Fitting a nanobody to an SCP2 domain

A phenylalanine sat on a helix of our target, an SCP2 domain-containing protein, in a hydrophobic patch bordered by lysines and an arginine. Facing that patch was a 112-residue nanobody. Nothing was measured in the lab: the structures were predictions, and each effect was judged from the modelled interface.

The target sequence was: MLEILLTMQQRLDASPHLLRLGKLFCETVLIEVEDRSFYLQFRDGHLVSITPGPSAKTPWRFALRTDKAALAAFWEPVPKPGFHDIFGLVKIGRGRIDGDILALVKNLRFFKEFMALGRPAAGGEKPA

The starting nanobody was: EVQLVESGGGLVQAGGSLRLSCVASGIDDDLLLMAWYRQPPGNERDWVATIFLDRTYYADSVKGRFTVSRDNAKNTLYLQMNSLEPEDTATYYCWDVINEIWGQGTLVTVSS

Predicted starting complex, target first:
């Protein structure tokens, strides 16, 4: 899990279009996968820290909560229907989004593309 | 093809009520994350309300007067508007946040 998040951080730094898309995104996002949690701190579209939890005192703006198998399916090169989109996970009952949904909506395209950076295809090429 | 069609707008006196409808076709997300916006004459679109699953969010200017809801069996999003004020005069649009689709709008005019 942490290894994939670190890879996504590196890929984000190598994606000028995505950094521009997220240039106003300065939030902490909680990613919870069953009993494991990670606090992703963003500043100006960069993922500046990844902190393992749990930590009841660490503030976060919104959270994505899911299970290992669902997230692994989401990160497959060609995800199955329902697993291709974080909202697809919510629709099929495999994901939950908590917290400030308005902050997520305001930066939706950035966050969806960031989450997709965990896929092998994203790691092989830079967006145009 | 996703399409959103608003209806229920019209002329109403201040203090009155209206219910707007937004009928969706081609939606495969069950209206999971939907919003209402309004555009007053000569102004930009302003956010009014958002519904995500069973959670609702409102602009301060409409809290306590407006209620957003949906009926998935009818594929329809609603905005119940009570205690209308002249400042609520606008064209109202529904917005499918996930699919990034706007409706065509329905005009609401509130007379004093």
């Amino acid at each position: 899990m942490l290894e994939i998040l670190l890879t996504m951080q590196q890929r984000l730094d190598a994606s000028p279009h995505l950094l521009r898309l997220g240039k106003l995104f300065c939030e902490t996002v909680l990613i919870e996968v069953e009993d494991r949690s990670f606090y992703l701190q963003f500043r100006d579209g960069h993922l500046v820290s990844i902190t393992p939890g749990p930590s009841a005192k660490t503030p976060w703006r919104f959270a994505l909560r899911t299970d290992k198998a669902a997230l692994a399916a989401f990160w497959e090169p060609v995800p199955k229907p329902g697993f291709h989109d974080i909202f697809g996970l919510v629709k099929i009952g495999r994901g939950r989004i908590d917290g400030d949904i308005l902050a997520l909506v305001k930066n939706l395209r950035f966050f969806k593309e960031f989450m997709a950076l965990g896929r092998p295809a994203a790691g092989g090429e830079k967006p145009a | 093809e996703v399409q959103l069609v608003e209806s229920g707008g019209g002329l109403v006196q201040a203090g009155g009520s209206l219910r707007l409808s937004c009928v969706a076709s081609g939606i495969d997300d069950d209206l999971l994350l939907m919003a209402w916006y309004r555009q007053p004459p000569g102004n930009e679109r302003d956010w009014v309300a958002t519904i995500f699953l069973d959670r609702t969010y409102y602009a301060d200017s409409v809290k306590g007067r407006f209620t957003v809801s949906r009926d998935n069996a009818k594929n329809t999003l609603y905005l119940q508007m009570n205690s209308l004020e002249p400042e609520d005069t606008a064209t109202y649009y529904c917005w499918d946040v996930i699919n990034e689709i706007w409706g065509q709008g329905t005009l609401v005019t509130v007379s004093s």

Numbering ran sequentially along each chain, without an antibody scheme. That phenylalanine was the target's F87, initially touched by the binder's L32, L33, F52 and I98. A script chose the edits, and each variant was built on the current lead and compared with it.

We began with R55G in CDR2, where the arginine formed a salt bridge with the target's D98 and a hydrogen bond to the backbone of its I97. The predicted effect was strongly positive, and this became the current lead. The glycine held no steady contact, but the pose shifted, bringing the binder's W47 against the target's V105 and K106, and its T50 from L102 to V105. Perhaps the arginine had tethered the nanobody in a less favorable position.

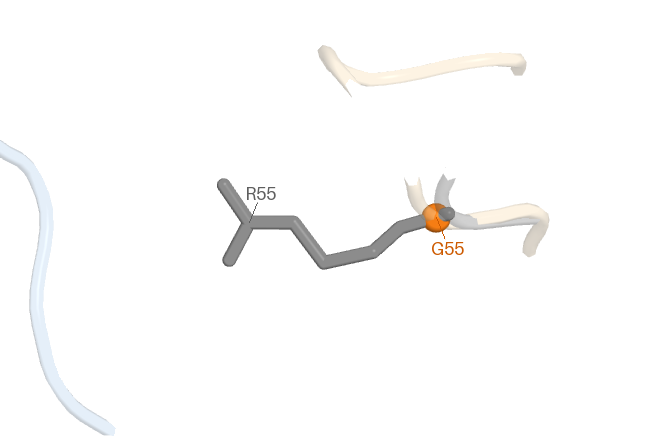
R55G, with the old binder laid onto the new pose and no target residue near enough to draw; close-ups show old side chains in gray, new ones in orange and target residues in blue. Each close-up shows one of several predicted models, with close polar atoms joined by dashes; some don't hold up in repeat predictions, and the text doesn't count them.

Next came L33V in CDR1 with Y57M in CDR2. The leucine had rested on the target's F87, and the tyrosine on its I101, L102 and V105. Predicted binding was greatly reduced. No reliable pose emerged, so smaller side chains may have left the hydrophobic patch poorly covered, though neither edit could be blamed alone.

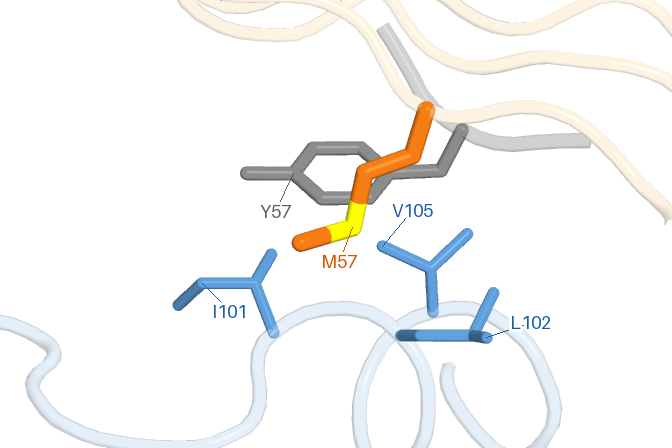
Y57M beside the target's I101, L102 and V105.

F52V replaced a CDR2 ring that touched the target's F87, I97, I101, L104 and V105. This variant was expected to be a much weaker binder. The model could not place it with confidence, probably because a short, branched valine could not span so much hydrophobic surface.

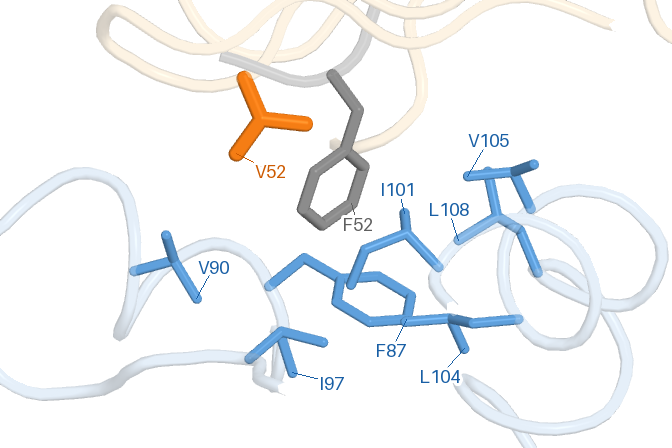
F52V among the target's F87, V90, I97, I101, L104, V105 and L108.

Y58N changed a CDR2 tyrosine that only grazed the target's L102. Predicted binding was essentially unchanged, and the lead stood. The asparagine also just brushed L102, suggesting a peripheral position, while the binder's I98 gained a backbone hydrogen bond to the target's H84.

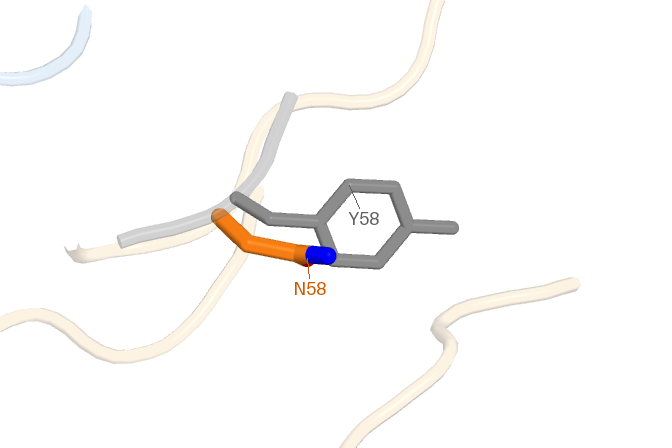
Y58N, with no target residue close enough to show.

In CDR1, D29N took the charge from an aspartate that lay against the target's K91 in a salt bridge. The predicted effect was neutral. The asparagine kept no lasting contact, and other binder residues rearranged: L32 reached K91, L33 reached L108, and F52 left F87, L104 and V105. The salt bridge appeared dispensable.

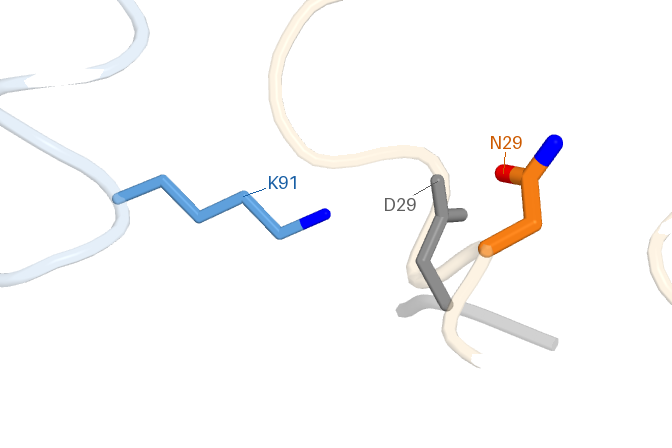
D29N near the target's K91.

Its neighbor was edited by D30G, at a point when that aspartate had no stable partner on the target. Again, predicted binding stayed about level. The glycine made no steady contact either, so there was presumably little to lose.

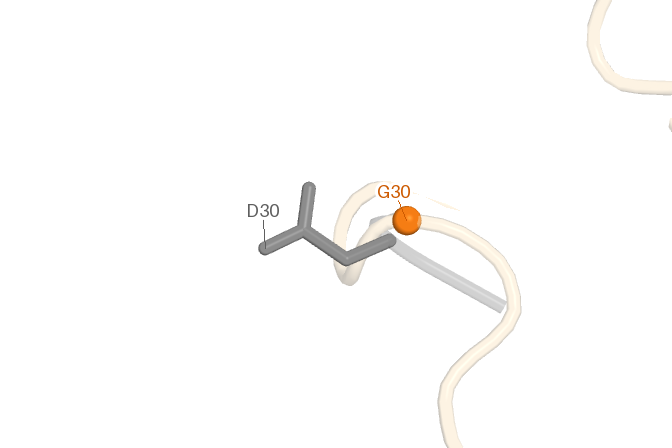
D30G, with no target residue within drawing range.

E100D shortened a CDR3 glutamate that packed and formed a salt bridge with the target's K112, but also lay near its negatively charged D85. The edit was predicted to improve binding and joined the lead. The aspartate still touched K112, with neither the salt bridge nor the close approach to D85, and the binder's I98 bonded to H84 through its backbone. Relief of charge repulsion was a plausible reason. The binder's L32, L33 and F52 also rearranged, but as they had with D29N, which brought no benefit.

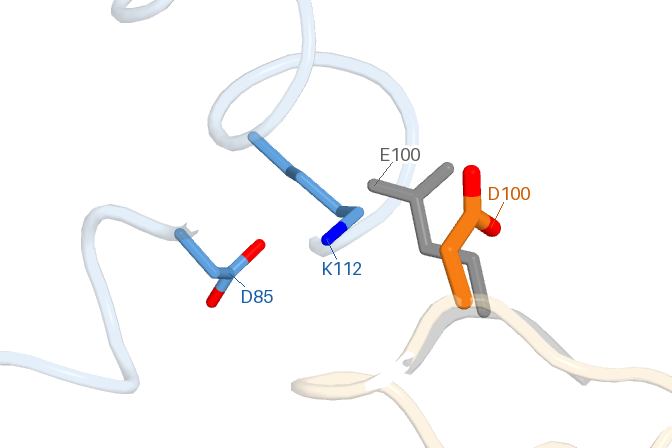
E100D with the target's D85 and K112.

We then saw L32Y in CDR1 paired with L53G in CDR2. These leucines had touched the target's K91 and V90, respectively. The predicted effect was positive, and both edits were carried forward. The tyrosine covered V90 and K91 together, while the glycine had no steady contact. A ring could suit both the valine and the lysine's hydrocarbon stem, but the credit belonged to the pair.

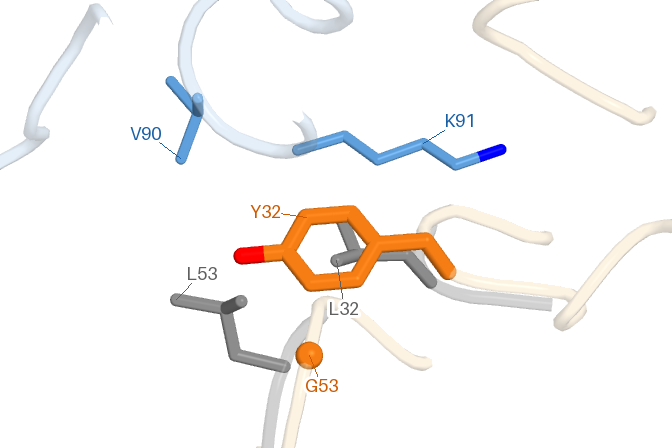
L32Y and L53G alongside the target's V90 and K91.

Y58W put a larger ring at the position that skimmed the target's L102. Predicted binding hardly moved, and the tyrosine stayed. Tryptophan made the same marginal contact, so neither more nor less bulk seemed to matter here.

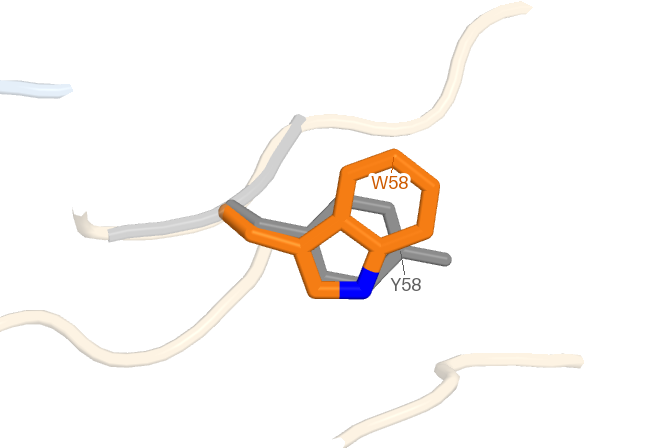
Y58W, with no target residue near enough to appear.

Y32K exchanged the ring lying over the target's V90 and K91 for a lysine. This was predicted to impair binding. The lysine found no stable contact, and the binder's F52 also lost V90. The likely costs were lost packing and a positive charge placed near K91.

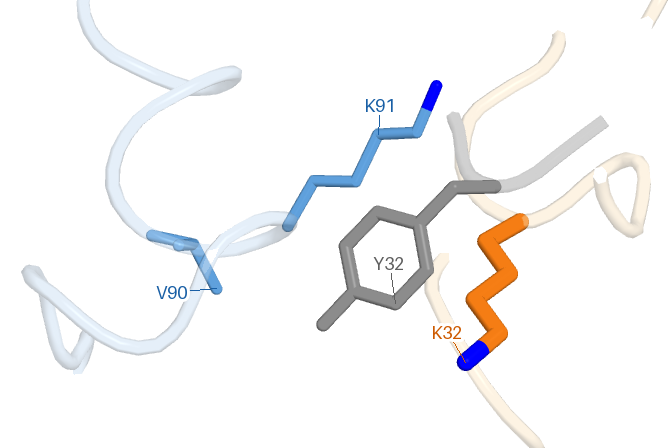
Y32K by the target's V90 and K91.

D30G returned, this time with Y57Q. In the current lead, D30 formed a salt bridge with the target's K91, while Y57 still covered its I101, L102 and V105. The predicted effect was strongly negative. No dependable pose remained. Polar glutamine seemed a poor match for that hydrophobic surface, but D30 now had a contact to lose, so its earlier neutral result did not clear it.

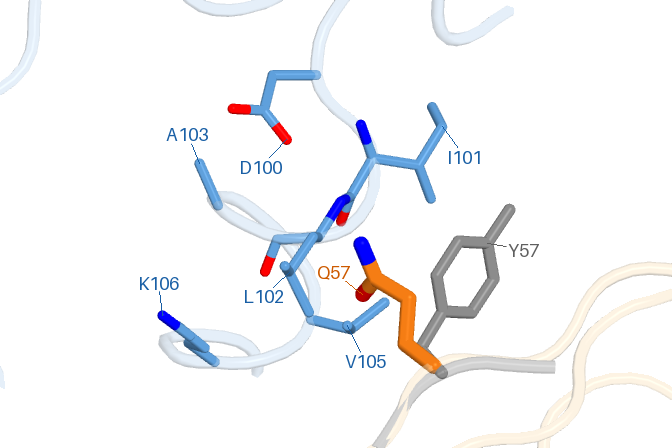
Y57Q, with the variant laid onto the earlier design's pose, near the target's D100, I101, L102, A103, V105 and K106.

D29E lengthened the other aspartate paired with the target's K91. The variant was expected to bind about as well as the lead, and was not kept. The glutamate did not maintain the salt bridge, and the binder's I98 picked up the target's D85. Once more, the bridge from position 29 looked optional.

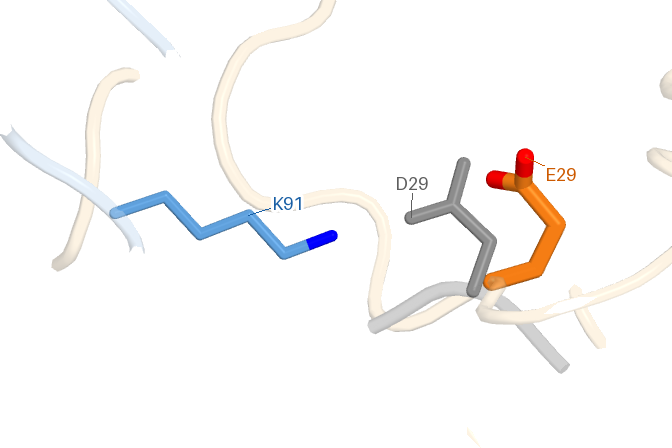
D29E near the target's K91.

D29E was then combined with L33T, editing both that K91 partner and the leucine resting on the target's F87. Predicted binding was reduced. The glutamate again lacked a steady contact, and the threonine merely brushed L108, although the binder's F52 traded V90 for F87, L104 and V105. Since D29E alone had been neutral on this lead, the loss pointed to L33T, probably too short and polar to pack against F87.

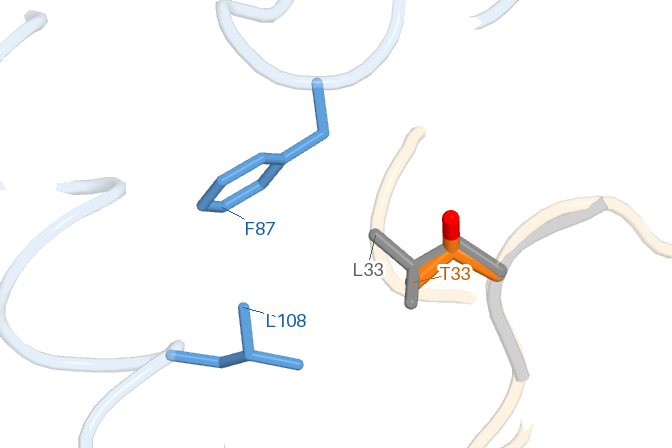
L33T with the target's F87 and L108.

Y32F and L33F placed two phenylalanines in CDR1, where the tyrosine had touched the target's V90 and K91, and the leucine its F87. The pair was predicted to impair binding. Yet F32 kept both contacts, and F33 added V105 and L108 to F87. The contacts did not explain the loss, and the missing hydroxyl could not be separated from the added bulk.

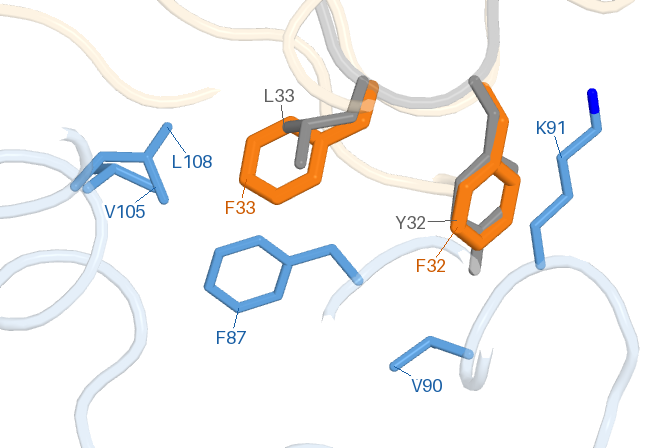
Y32F and L33F among the target's F87, V90, K91, V105 and L108.

F52I came with I98T in CDR3. The phenylalanine now lay on the target's V90 and I97, while the isoleucine touched its F87, G88 and K91 and made a backbone hydrogen bond to H84. Predicted binding fell sharply. The threonine preserved those contacts and added a hydrogen bond to K91, whereas I52 only grazed I101. Together with F52V, this suggested that the lost ring was the main problem, though I98T was never tested alone.

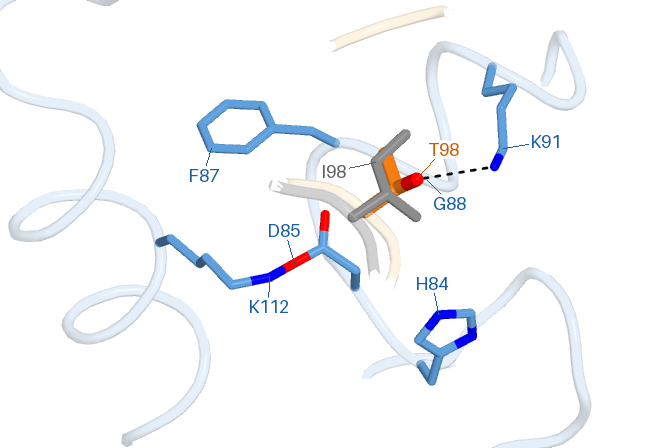
I98T amid the target's H84, D85, F87, G88, K91 and K112.

Y57I was paired with N99D, changing the tyrosine on the target's I101, L102 and V105 and a CDR3 asparagine in faint contact with its H84. We were left expecting a weaker binder. The aspartate gained a hydrogen bond to H84, but the isoleucine lost I101, and the binder's F52 moved from the target's I97 to I101. Every variant lacking Y57 had fared worse, hinting that its broad ring mattered, although each carried a second edit.

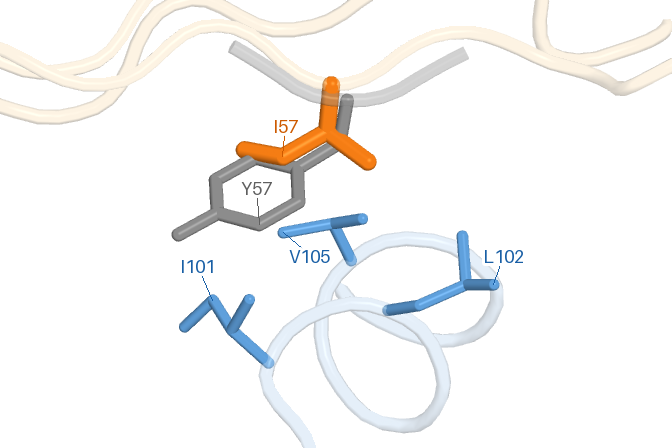
Y57I against the target's I101, L102 and V105.

The best design overall carried R55G, E100D, L32Y and L53G. Its interface was confidently modelled, and its predicted binding was greatly improved over the start.

Its sequence was: EVQLVESGGGLVQAGGSLRLSCVASGIDDDLYLMAWYRQPPGNERDWVATIFGDGTYYADSVKGRFTVSRDNAKNTLYLQMNSLEPEDTATYYCWDVINDIWGQGTLVTVSS

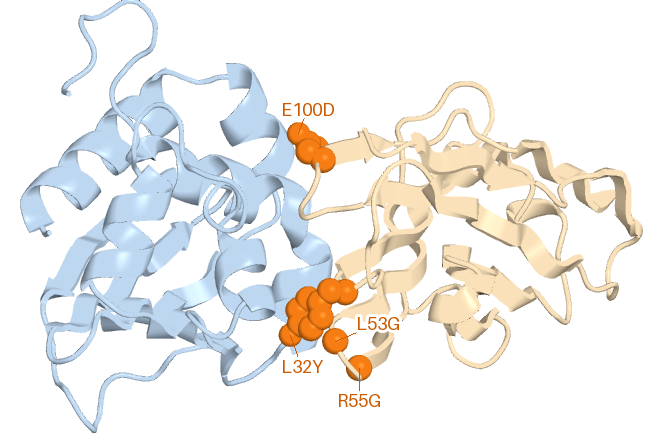
The whole final complex, with the target in pale blue, the binder in pale orange and side chains that differ from the start as orange spheres.

So what did this target want? The predictions favored broad hydrophobic coverage, with the binder's aromatic Y32 on the target's V90 and K91, F52 on V90 and I97, and Y57 on I101, L102 and V105. Against the target's F87 they favored leucine at binder position 33, accompanied by I98. The binder's W47 and W95, never edited, extended the packing from the target's L102 to K112.

Around that core, the predictions favored glycine over arginine at binder position 55, glycine at 53 in company with Y32, and the shorter acid at 100, near the target's D85. Positions 29 and 58 tolerated the changes tried. They argued against giving up the rings at 52 and 57, putting lysine at 32 or making 33 small and polar, and against assuming that an extra contact or salt bridge meant a better design.